## Starting design

The target was a transposase IS200-like domain-containing protein. All structures and effects on binding were computed with a model, not measured.

Target sequence: MQHTIKITMPQTLCHLLIHCVFHKKVSAPTIRDIDQRRLNIFIKDTCENYGCSCIIANGPGDHLHLLTTLSPEISLSTFIKEIKRLSSRFLKECDSIYYHNFYWQSGYAGFSVSRKFKKSVYQYIITQKEHHQKRSTYSELEALLRNAGIDSDHHYWK

Starting minibinder, 82 residues: GESYFAYLRKFSESHLIMVLMVLQIAKAVLTPEQFKELLQALGGSEEARKPRGFFRVFAKQFKKLNGIYAEVDFGPDVADDQ

Here is the predicted structure of the unmutated complex.
């Protein structure tokens, strides 16, 4: 039995792939396109500081998608809280006037991603800006519900 | 006529965006039959009439249907920057 183990020595075989989503506060300024690329890089680097390998970070300006491995040494909730805290500070450092009132909304969604769906999730995330350019959230939600045949009311948001 | 999902009209914009996102994700990984079952559970649930309940029901049903981990909790529209 070995009684001395280096902290960097792998004792766990663990590969967790997670898709995370979180949203700005409604009143917060939208993340500008010019800042989005720098933010994505910052988030990738931040993930690495927590032992998480970020595959992609991207968003259309009001929410963010993150596809990353999750280190077994940090809880998902703690990890997302740190990403929110540090990215909010990063944005304010980019432009303290414009982002003065920038805050993330409380909460997040996190989903495990199988190898089977990794590519489709990646494609969904990389196209986020294009995906949201043409239709409102209300319109997209109404179409989704109508196409599933669950709701007979076509004018959902009156 | 009140629709099955009429209660969504009372959700904040940020909650509705997150509703859309989690439903789009579910549609991408569930079969059409599973997705319809998920929507029926959400539409028929009294707990789902409020945002936090909606996401709690979503996560429970999604895990039941697909057997993969989901954690979805969107609270009130307050800052999360401690």
């Amino acid at each position: 039995m070995q009684h001395t183990i280096k902290i960097t020595m792998p004792q766990t075989l663990c590969h967790l792939l997670i898709h995370c989503v979180f949203h700005k506060k409604v009143s917060a300024p939208t993340i500008r396109d010019i800042d989005q690329r720098r933010l994505n890089i910052f988030i990738k680097d931040t993930c690495e500081n927590y032992g998480c390998s970020c595959i992609i970070a991207n968003g259309p300006g009001d929410h963010l998608h993150l596809l990353t491995t999750l280190s077994p040494e940090i809880s998902l909730s703690t990890f997302i809280k740190e990403i929110k805290r540090l990215s909010s500070r990063f944005l304010k450092e980019c432009d303290s006037i414009y982002y003065h009132n920038f805050y993330w909304q409380s909460g997040y969604a996190g989903f495990s991603v199988s190898r089977k769906f990794k590519k489709s999730v990646y494609q969904y995330i990389i196209t986020q800006k294009e995906h949201h350019q043409k239709r409102s959230t209300y319109s997209e939600l109404e179409a989704l519900l109508r196409n599933a045949g669950i709701d007979s009311d076509h004018h959902y948001w009156k | 006529g009140e629709s099955y999902f009429a209660y969504l009209r009372k959700f904040s914009e940020s909650h509705l965006i997150m509703v859309l996102m989690v439903l789009q994700i579910a549609k991408a990984v569930l079969t059409p039959e599973q997705f319809k079952e998920l929507l029926q559970a959400l539409g028929g649930s009294e707990e789902a009439r409020k945002p936090r309940g909606f996401f709690r029901v979503f996560a429970k049903q999604f895990k039941k249907l697909n057997g993969i981990y989901a954690e979805v909790d969107f609270g009130p529209d307050v800052a999360d920057d401690q």

The binder's second helix lay across the target's sheet, including H19, H23 and F111, and against target helix residues T137 to L144. Binder residues 69 to 73 paired backbone to backbone with target Y108, G110 and S112, while the binder's N-terminal region and third helix met target L145 and I150. Each variant was made from, and compared with, the best design up to that point, called the working design.

## Variant 1: L23E, I25L

In the second helix, L23 had touched target L144, and I25 target H19 and F111. Together, L23E and I25L were predicted to impair binding. The model could not place this variant reliably, though a charge beside the target's leucine was one plausible cost.

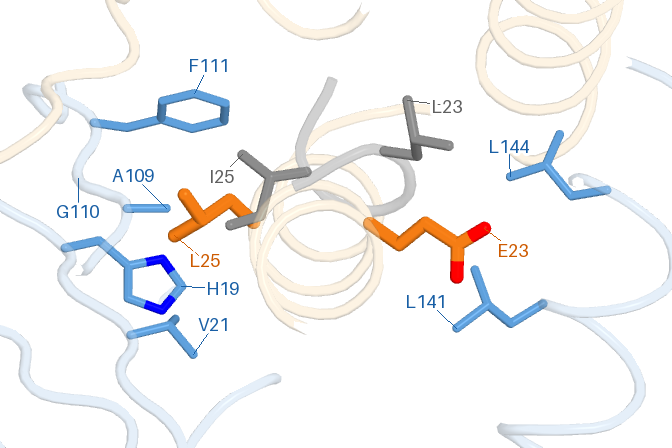
L23E and I25L near target H19, F111 and L144, with old side chains gray, new ones orange and target residues blue. In every panel, a dashed line is a polar contact in that particular model; the description keeps to bonds found in a majority of the models.

## Variant 2: Y69E

Y69E changed the loop residue just before the binder's strand, whose backbone hydrogen-bonded to target S112. The variant was a far better predicted binder and became the working design. Those bonds persisted while the pose shifted, bringing binder L16, M21 and A28 against target L141, H23 and Y124, respectively, and losing some other contacts. The gain may have come from this reseating, since the local contacts did not explain it.

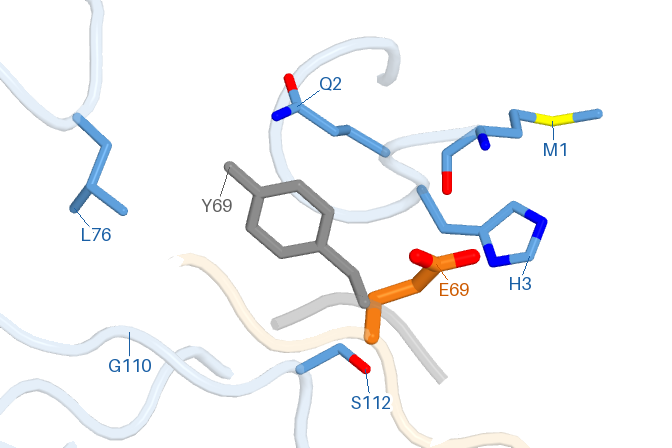
Y69E with target L76, G110 and S112.

## Variant 3: L23Y, Q40R

L23Y replaced the leucine against target L144, and Q40R a third-helix glutamine that grazed target I150. A much weaker binder was expected. Y23 met target L141, L144 and L145, and R40 brushed target D153, but the binder shifted and its first helix lost target W157. The tyrosine may have been too bulky, although its effect was not isolated.

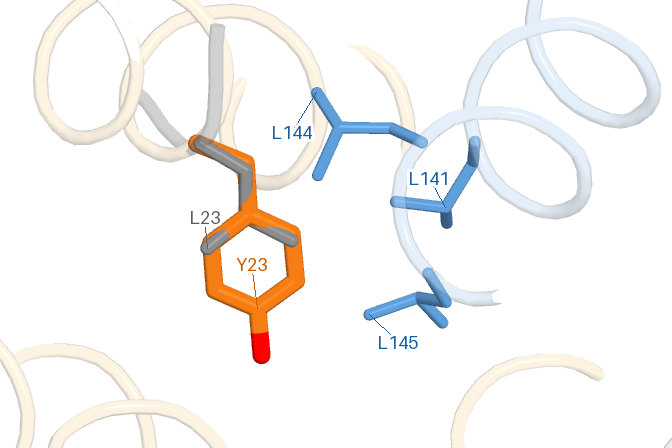
L23Y beside target L141, L144 and L145.

## Variant 4: E13I, I25W

On the second helix, E13 had rested on target V26, and I25 among target H19, H65, F111 and Y124. E13I with I25W gave a far poorer predicted binder. I13 added target Y138 and W25 hydrogen-bonded to target H19, yet binder F62 and I68 lost target F111. The large indole possibly crowded them out.

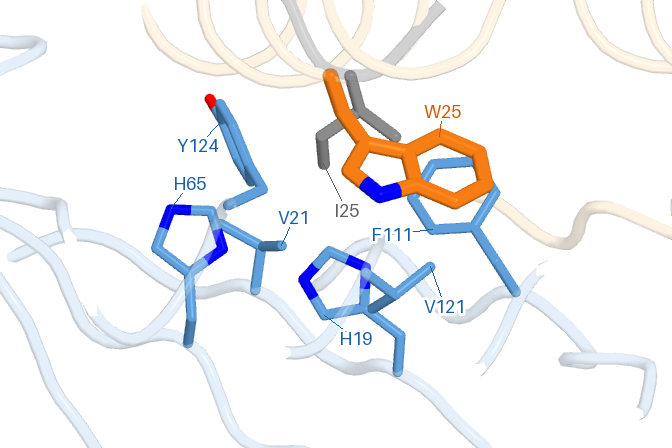
I25W among target H19, F111, V121 and Y124.

## Variant 5: L16V, F35V

L16V shortened a second-helix side chain touching target Y138 and L141, while F35V removed a third-helix ring lying on target L144 and A148. Binding was predicted to be severely impaired. V16 kept only target Y138, and V35 made no lasting contact. Shrinking both probably left the target helix less well covered.

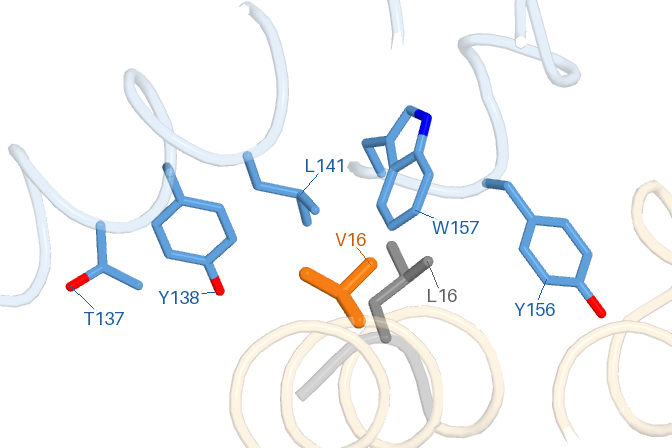
L16V near target Y138, L141 and W157.

## Variant 6: F58I, F74E

F58, in the fourth helix, had leaned on target F111, and loop residue F74 had skimmed target S106 and G107. With F58I and F74E, the design was expected to be a far weaker binder. No dependable pose emerged, so lost aromatic packing and a poorly placed charge both remained conjectures.

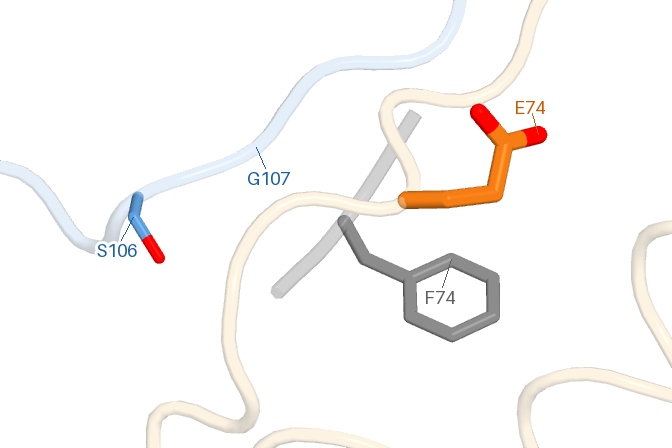
F74E beside target S106 and G107.

## Variant 7: R9W, M18Q

First-helix R9 had hydrogen-bonded to the backbone of target Y156 and touched target W157; second-helix M18 had met target Y108. R9W and M18Q were predicted to impair binding greatly. In a shifted pose, W9 touched only target Y156, and Q18 bonded to the backbone of target S106. That new bond apparently could not offset the lost interactions.

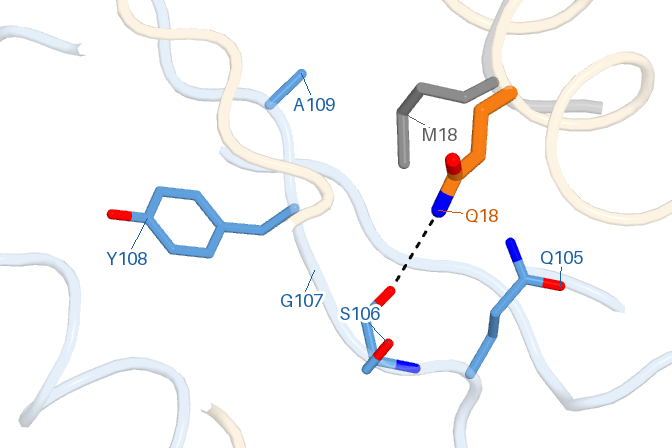
M18Q with target Q105, S106 and Y108.

## Variant 8: M21L, F74L

M21L altered the second-helix residue nestled against target V21, H23 and H63, and F74L the loop residue near target S106 and G107. The result, a better predicted binder, became the working design. Both leucines kept their predecessors' contacts, and binder M18 gained target A109. A less flexible side chain at 21 may have helped, but neither mutation was tested alone.

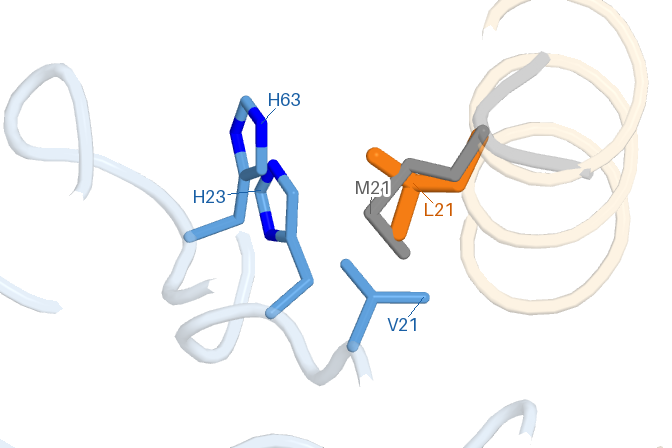
M21L against target V21, H23 and H63.

## Variant 9: G1S, L21Y

G1S changed the N-terminal residue, which had no stable target partner, and L21Y the leucine facing target V21, H23 and H63. This was a much poorer predicted binder. S1 remained free, while Y21 kept those neighbors and hydrogen-bonded to target H63. However, binder I25 lost target V21 and H65, suggesting that the ring disturbed adjacent packing.

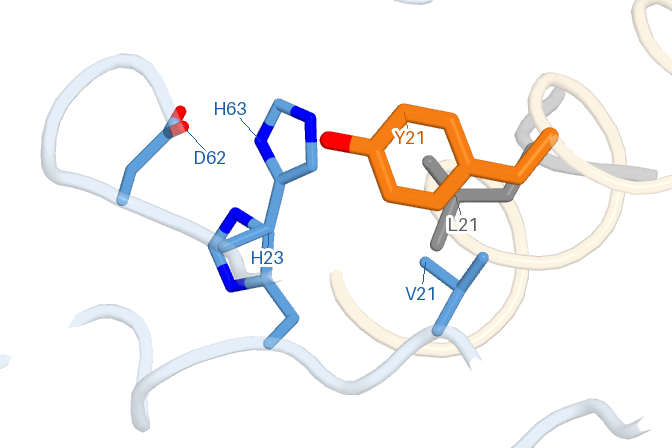
L21Y with target V21, H23, D62 and H63.

## Variant 10: L16F, E69R

Binder L16 had contacted target Y138, L141 and W157, and E69 target M9 and S112. Combining L16F and E69R was predicted to impair binding sharply. F16 found no persistent partner; R69 retained the backbone bonds to target S112 but lost the packing. An ill-fitting ring, the charge reversal or both could have been responsible.

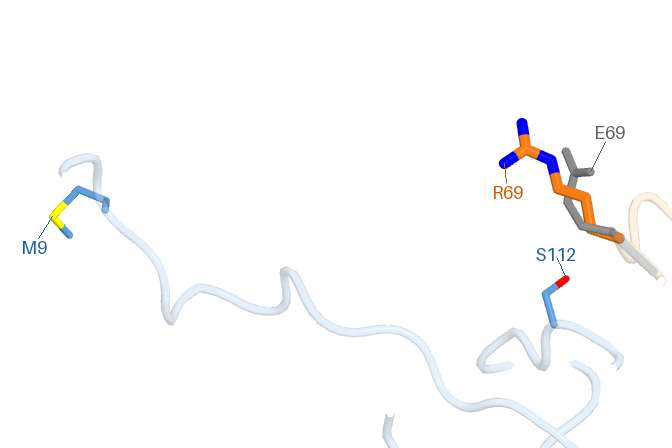
E69R near target M9 and S112.

## Variant 11: F62L, E71V

Fourth-helix F62 had touched target F111, while strand residue E71 had lain against target Y108 and hydrogen-bonded to it. F62L and E71V were predicted to improve binding, and both entered the working design. L62 still reached target F111; V71 lost target Y108 but kept its backbone pairing with target G110. The contacts offered no clear explanation, though valine's preference for strands may have steadied the pairing.

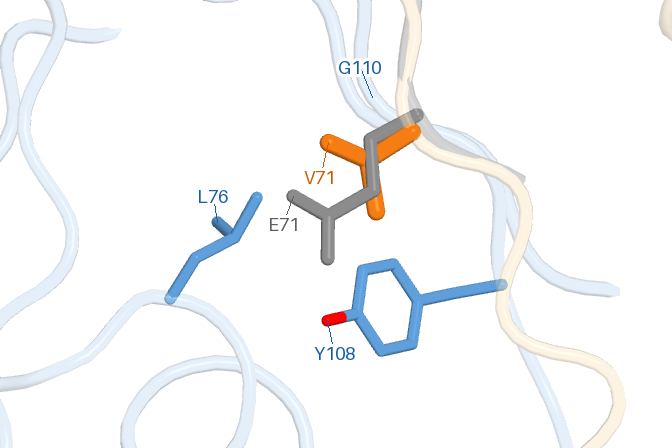
E71V with target L76, Y108 and G110.

## Variant 12: Y4H, R9K

Loop residue Y4 had lightly touched target I150 and D151, as R9 had target Y156 and W157. Y4H with R9K left predicted binding about the same. H4 held no regular contact, whereas K9 settled against those aromatic residues, so small effects may have cancelled.

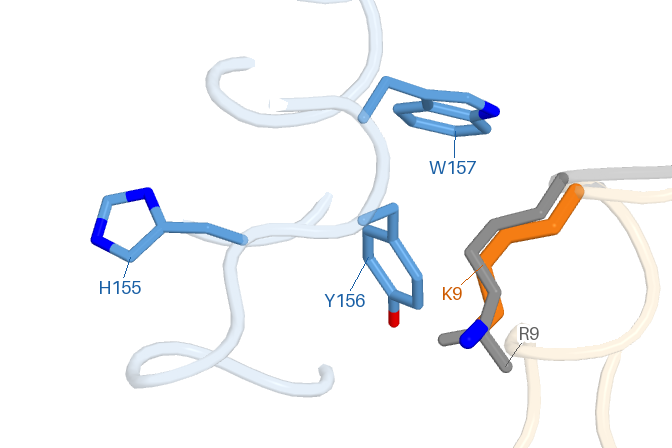
R9K near target H155, Y156 and W157.

## Variant 13: E13D

E13D shortened the second-helix acid resting on target V26. The variant was a comparable predicted binder and was not kept. D13 only grazed that valine, suggesting that the contact contributed little.

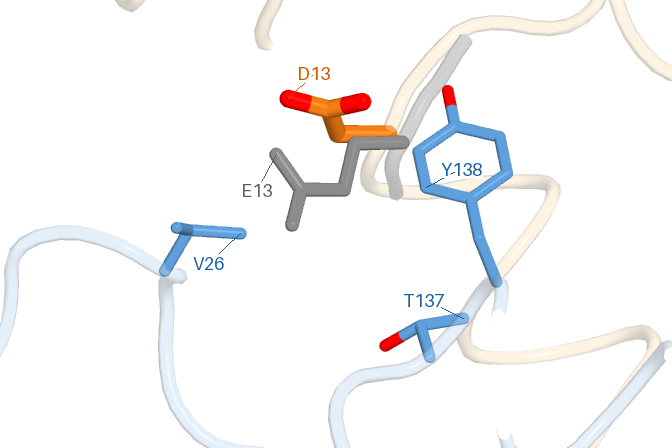
E13D with target V26, T137 and Y138.

## Variant 14: L20R, D73N

Second-helix L20 had lain on target T137, E140 and L141, and strand residue D73 had paired with target Y108. L20R and D73N were expected to make the binder neither stronger nor weaker. R20 kept the packing and added a salt bridge to target E140 and a hydrogen bond to target H23; N73 preserved the pairing. The cost of stripping water from arginine may have offset its new bonds.

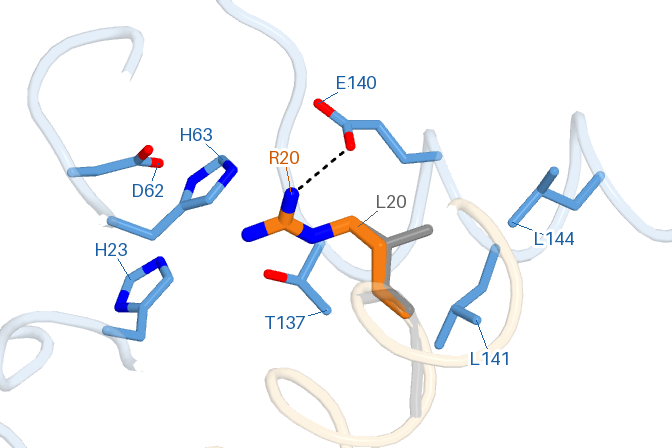
L20R among target H23, T137, E140 and L141.

## Variant 15: E2Q

E2Q removed a charge from the N-terminal loop, where E2 had brushed target D151. Predicted binding hardly moved. Q2 made the same glancing contact, so any repulsion between the acids was probably minor.

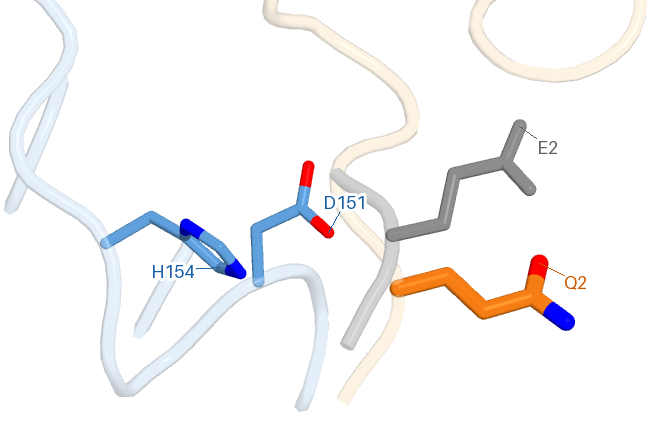
E2Q near target D151 and H154.

## Variant 16: L8I

L8I reshaped the first-helix side chain lying on target W157. No appreciable change in binding was predicted. I8 just reached target L141, while binder F5 traded target I150 for W157, perhaps compensating.

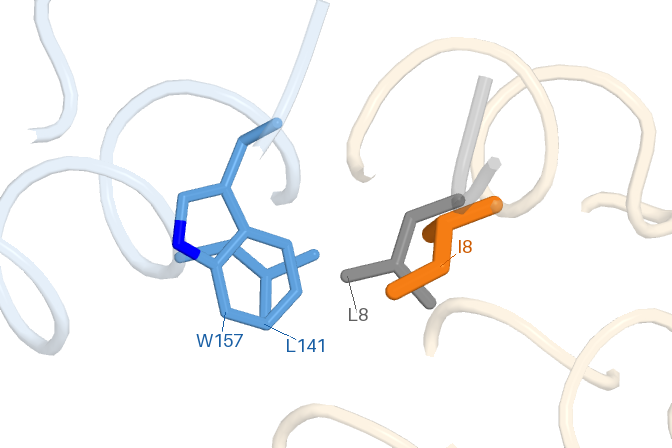
L8I with target L141 and W157.

## Variant 17: E2L, F35I

Binder E2 had sat at the edge of target D151, and F35 on target L144 and A148. E2L with F35I yielded a similar predicted binder. I35 kept only faint contact with target A148, but L2 met target E142 and L145. The new packing may have balanced the loss.

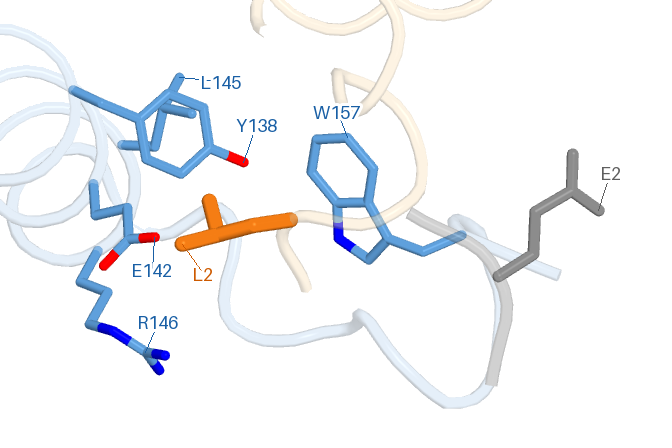
E2L near target E142, L145 and R146, with the old binder laid onto the new pose.

## Variant 18: L16Q

L16Q placed a polar side chain where leucine had touched target Y138 and L141. Expected binding strength was essentially unchanged, and the working design stood. Q16 held both contacts and added target T137, suggesting that reach and shape mattered more here than strict hydrophobicity.

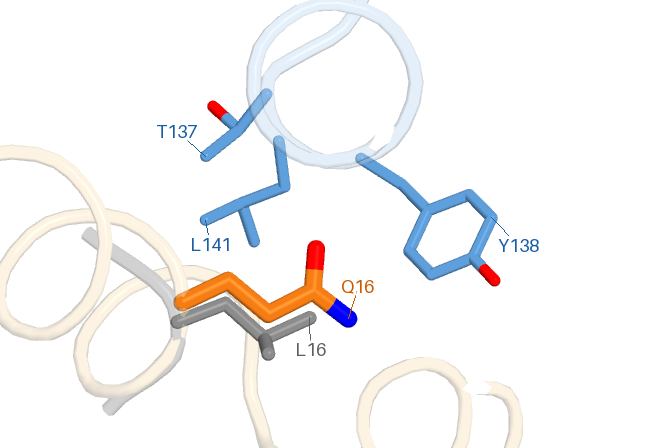
L16Q beside target T137, Y138 and L141.

## Final design

The best design was variant 11, carrying M21L, F62L, Y69E, E71V and F74L. It was a far better predicted binder than the start, with a confidently modelled interface.

Final sequence: GESYFAYLRKFSESHLIMVLLVLQIAKAVLTPEQFKELLQALGGSEEARKPRGFFRVFAKQLKKLNGIEAVVDLGPDVADDQ

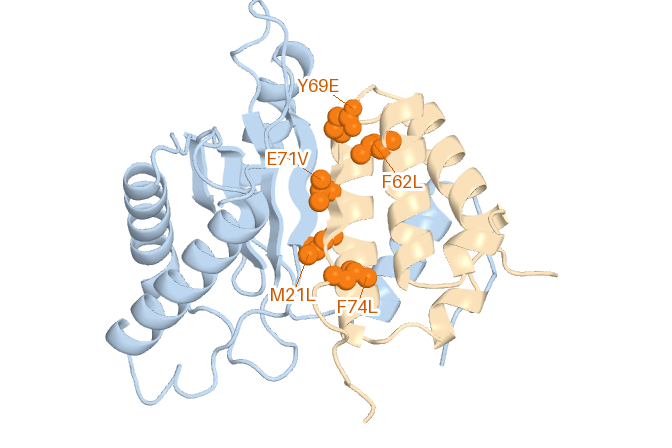
The whole final complex, with the target pale blue, the binder pale orange and side chains that differ from the start as orange spheres.

## What the target wants

The predictions favored a binder helix with medium-sized aliphatic side chains: L21 against target V21, H23 and H63, I25 against target H19 and F111, and L23 against target L144. Around it, binder F35 and L39 covered target L144 to I150, while V22, F58, L62 and I68 gathered on target F111.

They also favored backbone pairing along target Y108 to S112. Glutamate at binder position 69 was the only improvement isolated to one mutation; valine at 71 and leucines at 21, 62 and 74 arrived in paired mutations. Binder positions 2, 8 and 13 tolerated conservative changes, and 16 and 20 accepted long polar side chains that preserved packing.

Changes to avoid, each seen only alongside another mutation, included large aromatics at 16, 21, 23 or 25, valines at 16 and 35, glutamate at 23 or 74, and arginine at 69. Overall, the predictions favored close fit over additional side-chain hydrogen bonds.